# Tuning a minibinder against a Halobacillus YgjP-like protein

The target is a YgjP-like metallopeptidase domain-containing protein from an unclassified Halobacillus.

Target sequence: MANLQIGLEEIPYQLTRSEDYPFLKIYLDDLNGIYVSAPVRKTQQEIEGFLMKKKQWIDQKWKKLHNDLYKQTSPEEKTIMYLGRNYKVISYATEEPAASLLFNKGKFIFTYPSHYSTKDQETAFLQQEENWLKNRAEQKLKELTAISCEDNYRLGYKDKAAIYLNWRLIKRNKNQIQTIIDDLRNEKMY

Starting minibinder: MSKKKRKKKEMEKVLEEFREDIEKIPDPRKAEILRMFLKVLKRELENDNLEGVVEDSEFFLDNNPEFEDIVKKLLKKLEKIANQ

Every structure and binding effect here comes from computation, not from measurement.

## The contact face of helices 2 and 3

Round 1 makes two swaps in the binder's helix 3, F59D and N63Y. Phe59 nestles among the target's Phe23, Lys25, Ile26, Phe50, Lys54 and Trp57. Asn63 touches target Phe23 and Leu24 and hydrogen-bonds to the Leu24 backbone. Honestly, this mutant looks like a big step backward in predicted binding, and the starting design remains the parent. No reliable bound arrangement emerges. Putting a charge into a greasy patch is a likely cause, though the bulky tyrosine may contribute.

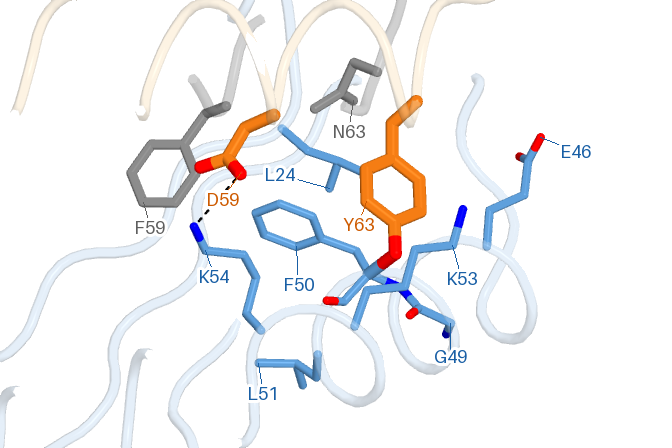
F59D and N63Y near target Leu24, Phe50, Lys53 and Lys54, with old side chains in gray, new ones in orange and target residues in blue. Throughout, dashed lines are the polar contacts of just the one model drawn; only those that persist from model to model count as bonds in the text.

Round 2 pairs F37M with N63F, replacing a helix 2 ring that rests on target Phe23 and the asparagine that bonds to target Leu24. Looking at this pair, the predicted verdict is unfavorable. Met37 only grazes target Pro22. Phe63 reaches target Pro39 and Lys42 but cannot make the hydrogen bond, and binder Asp62 loses hold of target Lys53. The extra surface apparently fails to repay those losses.

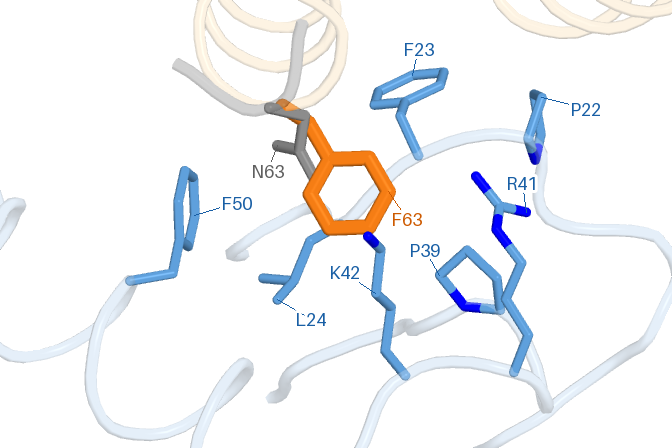
N63F beside target Phe23, Leu24, Pro39 and Lys42.

Round 3 tries M36V and E55K. Binder Met36 leans on target Pro22, while Glu55 lies against target Trp57 and forms a salt bridge with Lys61. When it comes to these swaps, predicted binding gets much worse, and the complex has no dependable modelled pose. Lys55 would plausibly repel the target's Lys61, and the short valine may not reach Pro22, but the two effects can't be separated.

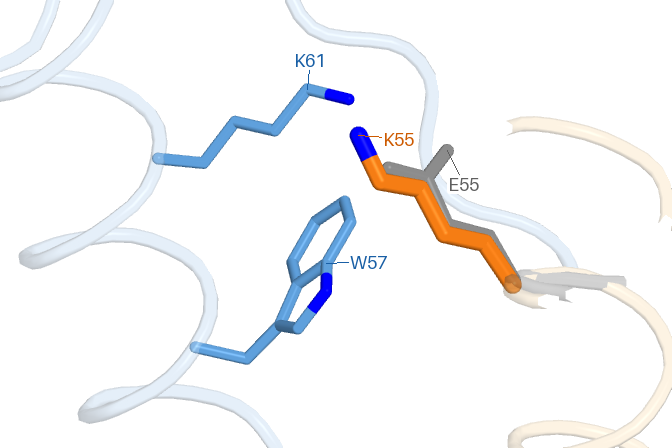
E55K near target Trp57 and Lys61, with the variant laid onto the earlier design's pose.

Round 4 changes neighboring binder rings with F59M and F60L. Phe59 fills the patch between target Phe23 and Trp57, and Phe60 touches Phe23. Here's my read: probably a loss in predicted affinity. Met59 keeps most of the old partners but drops target Lys54, and Leu60 still meets Phe23. Binder Val40 comes away from target Pro22 and Phe23, and a new salt bridge from binder Glu51 to target Lys64 doesn't rescue things. Staying hydrophobic seems insufficient, so shape likely matters too.

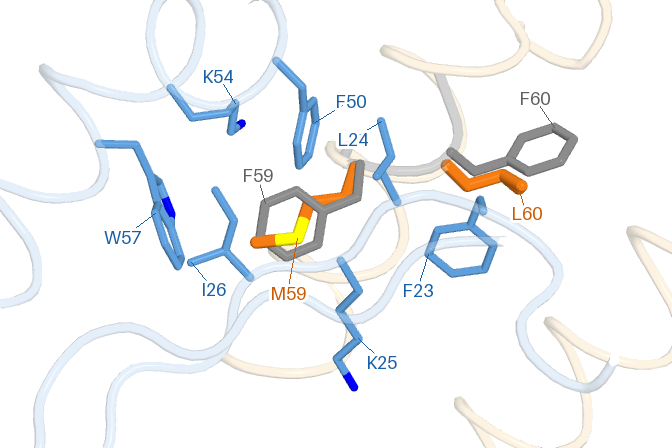
F59M and F60L among target Phe23, Ile26, Phe50, Lys54 and Trp57.

## Around the target's Leu24 and Lys42

Round 5 brings N63D and A82Y. Binder Asn63 holds the target's Leu24 backbone, while Ala82, in helix 4, has no lasting target contact. This mutant looks like an improvement in predicted binding, and it becomes the parent. Asp63 keeps asparagine's contacts and adds a salt bridge to target Lys42, although binder Asp62 gives up its bridge to target Lys53. Tyr82 makes no steady contact either. The similarly sized but charged aspartate is the likelier source of the gain, though it isn't tested alone.

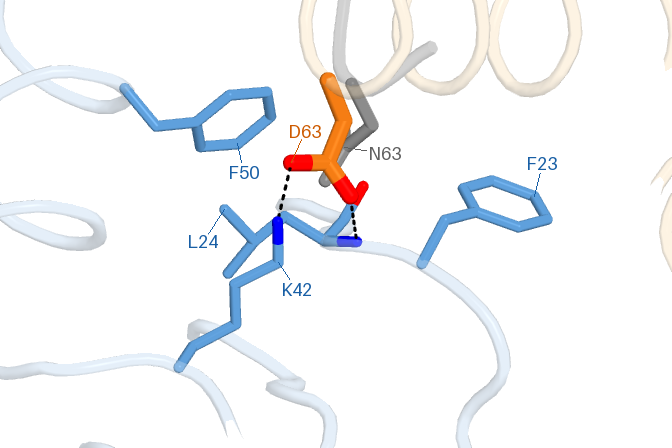
N63D with target Phe23, Leu24, Lys42 and Phe50.

Round 6 combines E44H and D63G. Binder Glu44, in helix 2, pairs with target Lys25, and Asp63 links target Leu24 and Lys42. The computed verdict on binding is unfavorable, so the parent stands. His44 finds no steady partner. Gly63 offers only a backbone hydrogen bond to Lys42, while binder Asn64 picks up bonds to target Arg41 and Lys42. These may be poor substitutes for the aspartate's grip, and glycine also tends to loosen helices.

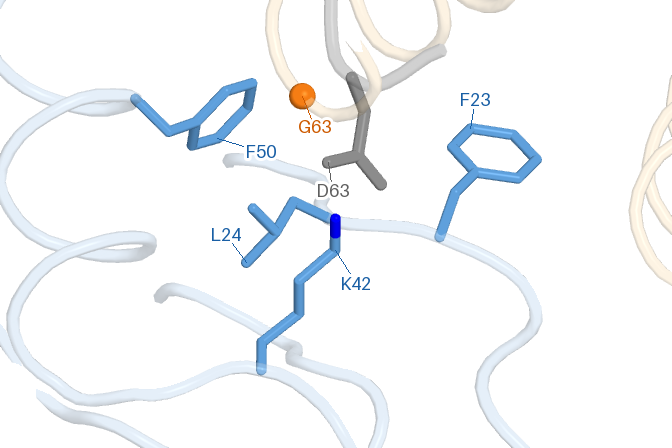
D63G next to target Phe23, Leu24, Lys42 and Phe50.

## The target loop at Glu19 to Pro22

Round 7 is a single swap, M36R, at the binder methionine resting on target Pro22. With this change, predicted binding gets better, and Arg36 is carried forward. It still lies against Pro22 and now hydrogen-bonds to the backbone of target Glu19, while binder Asp63 slips off target Phe23. Arginine probably suits this spot because its long stem preserves the packing while its polar tip reaches the loop's backbone.

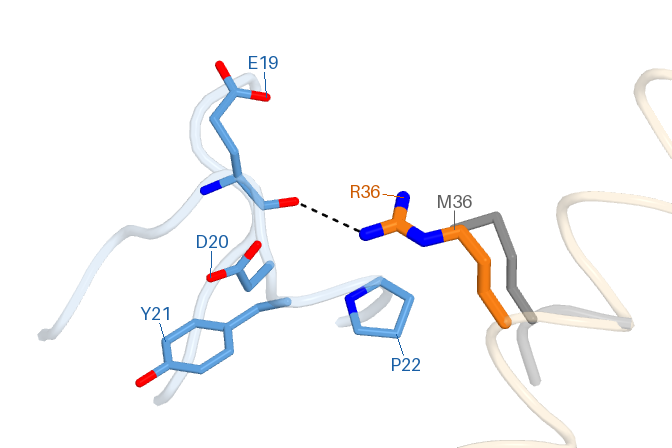
M36R alongside target Glu19, Asp20, Tyr21 and Pro22.

## Helix 3 and the target's Trp57

Round 8 tests F59L alone, replacing the binder ring that spans from target Phe23 to Trp57. My read is a large loss in predicted affinity. Leu59 retains target Ile26, Phe50 and Lys54 but no longer reaches Phe23, Lys25 or Trp57. A short, branched side chain seems unable to cover this broad patch.

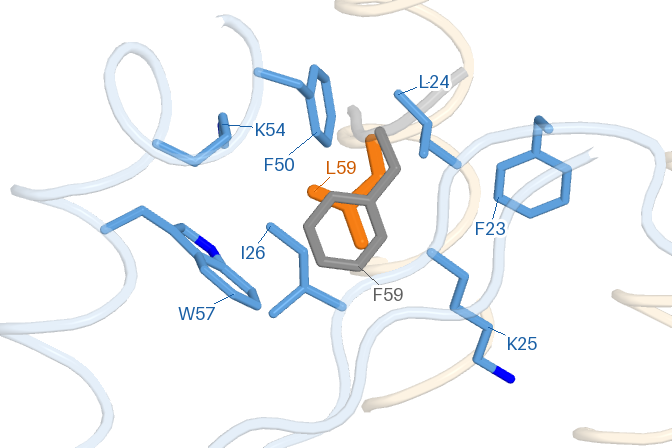
F59L among target Phe23, Lys25, Ile26, Phe50, Lys54 and Trp57.

Round 9 joins E58P with F59M. Binder Glu58 just brushes target Lys54 and Trp57, next door to Phe59 in its aromatic patch. Honestly, this one looks like a step backward in modelled binding. Pro58 only skims Lys54, and Met59 again misses it while reaching Phe23 and Trp57. Methionine's length may make it a partial stand-in for the ring, and proline may strain the helix.

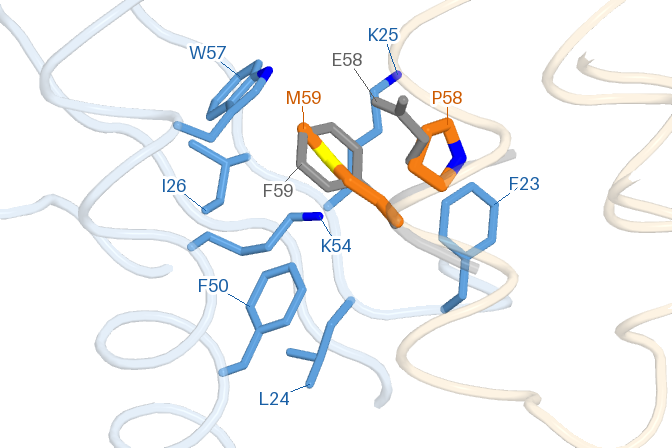
F59M and E58P near target Phe23, Phe50, Lys54 and Trp57.

Round 10 makes E55A, trimming the binder glutamate that contacts target Trp57 and Lys61. Looking at E55A, the predicted verdict is unfavorable. Ala55 hardly reaches Trp57, and the salt bridge is gone. Glutamate likely does two jobs here, with its stem against the ring and its charge beside the lysine.

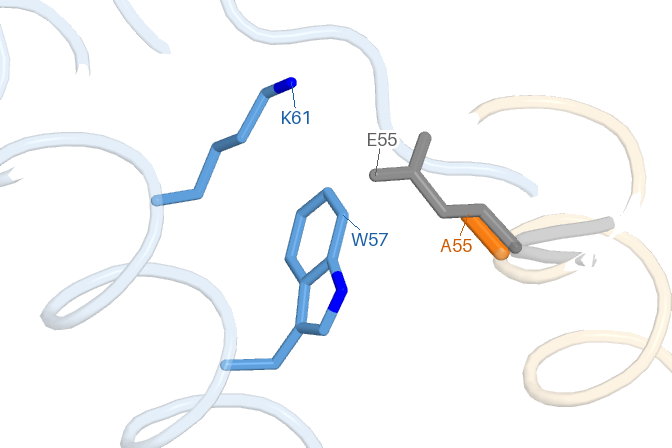
E55A facing target Trp57 and Lys61.

## Around the target's Pro22, Phe23 and Lys25

Round 11 makes two helix 2 swaps, I33L and E44D. Binder Ile33 has no consistent target contact, and Glu44 forms a salt bridge with target Lys25. When it comes to this pair, predicted binding improves, and both swaps join the parent. Leu33 now settles against target Pro22, while the shorter Asp44 loses the bridge. The new packing may drive the gain, though neither swap is isolated. The bridge from position 44 appears dispensable, perhaps because binder Asp56 also pairs with Lys25.

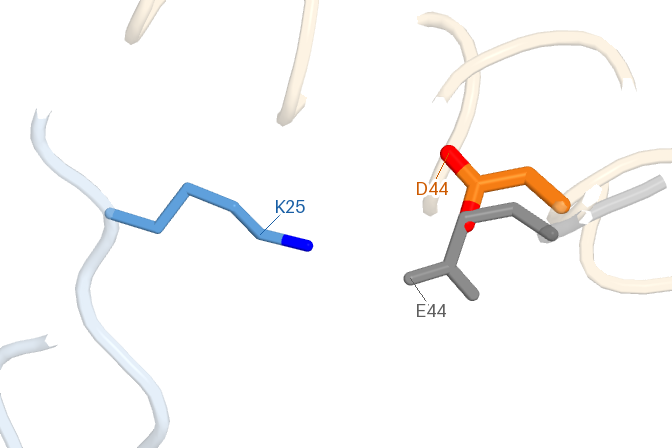
E44D near target Lys25.

Round 12 tries F59L with F60W. Both binder phenylalanines touch target Phe23, and Phe59 extends across to Trp57. My read is a steep drop in predicted affinity, with no trustworthy bound pose. Leu59 already fared badly alone, so all we learn about tryptophan is that its extra bulk doesn't compensate.

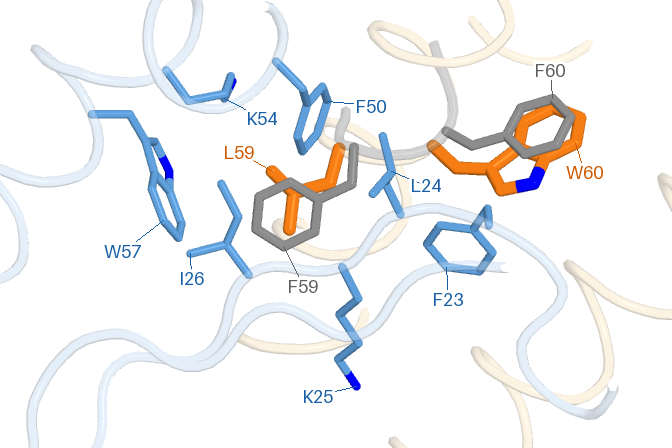
F59L and F60W among target Phe23, Ile26, Phe50 and Trp57.

Round 13 pairs E55M with F60V. Binder Glu55 engages target Trp57 and Lys61, and Phe60 sits on target Phe23. This mutant looks like a major step backward in predicted binding. Met55 keeps Trp57 but has no charge for Lys61, and Val60 still touches Phe23. Elsewhere, binder Leu33 leaves target Pro22, binder Asp62 leaves target Phe50, and binder Asp63 loses its bond to the target's Leu24 backbone. The whole interface may have shifted.

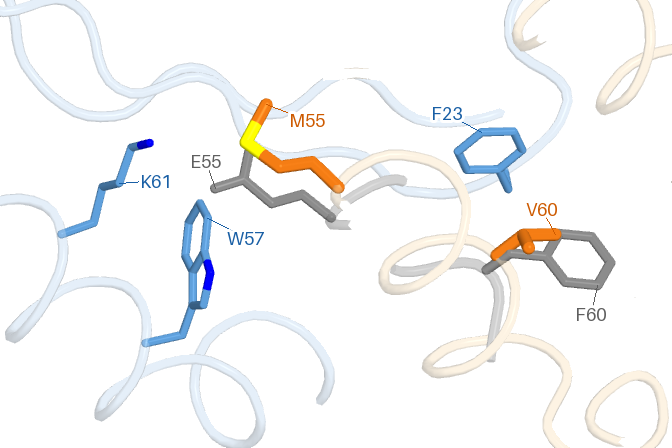
E55M and F60V with target Phe23, Trp57 and Lys61.

Round 14 takes F60V by itself, shrinking the binder ring on target Phe23. The computed verdict on binding is strongly unfavorable. Val60 maintains that contact, yet binder Leu33, Asp62 and Asp63 suffer the same losses as in the previous round, so F60V is enough to cause them. Phe60 probably helps seat the binder's helices against the target, a job that valine seems too small to do.

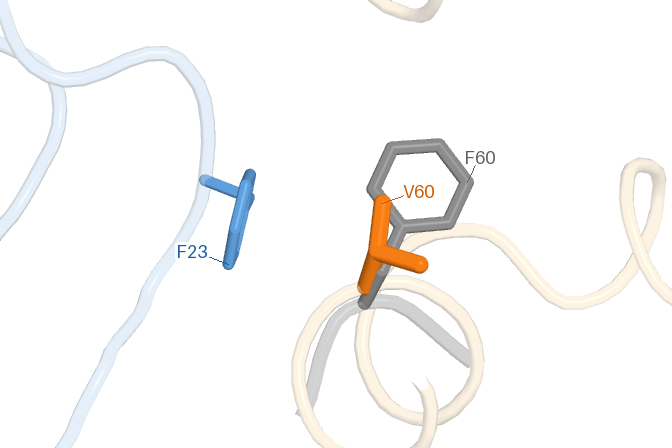
F60V beside target Phe23.

Round 15 combines L33A and F37H, at the binder residues covering target Pro22 and Phe23, respectively. With these swaps, predicted binding gets far worse, and the parent is kept. Ala33 has no steady contact, and His37 only grazes Phe23. A smaller side chain and a more polar ring likely weaken the hydrophobic cover on this loop, though their shares are unknown.

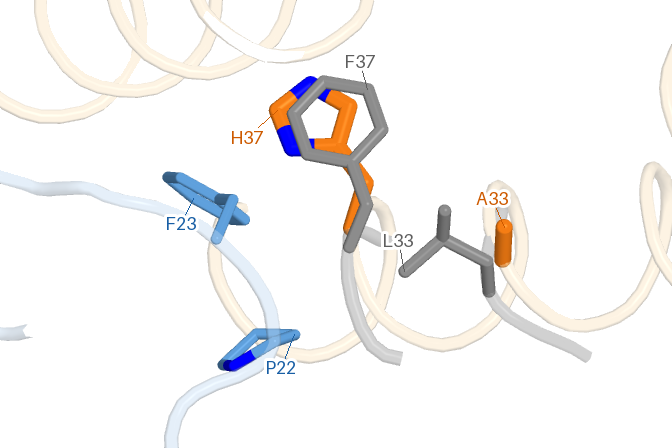
F37H and L33A next to target Pro22 and Phe23.

## The whole interface

The best design comes from round 11 and carries I33L, M36R, E44D, N63D and A82Y. It is predicted to bind far better than the starting design, with a confidently modelled interface.

Final minibinder: MSKKKRKKKEMEKVLEEFREDIEKIPDPRKAELLRRFLKVLKRDLENDNLEGVVEDSEFFLDDNPEFEDIVKKLLKKLEKIYNQ

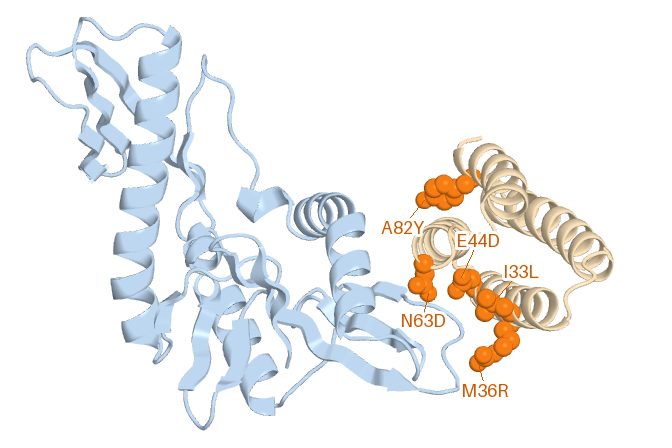
The final complex, with the target in pale blue, the binder in pale orange and side chains that differ from the start as orange spheres.

The predictions favor an aromatic center. Binder Phe59 spans the target's Phe23, Ile26, Phe50 and Trp57, while binder Phe60 and Phe37 flank Phe23. Target Pro22 takes hydrophobic cover from binder Leu33 and Val40, plus the stem of Arg36, whose tip bonds to the target's Glu19 backbone.

Around that center, the models favor acids facing the target's lysines. Binder Glu55 pairs with Lys61 while lying on Trp57, and binder Asp63 pairs with Lys42 while holding the Leu24 backbone. Binder Glu51, Asp56 and Asp62 bridge to target Lys61, Lys25 and Lys54, respectively, though no swap tests them. Position 44 can do without its salt bridge.

The predictions argue against smaller side chains at binder positions 59 and 60, even hydrophobic ones, and against stripping the acid from 55. On the weaker evidence of paired swaps, they also discourage replacing Phe37, trimming Leu33, putting proline at 58, or putting glycine or a bulky ring at 63.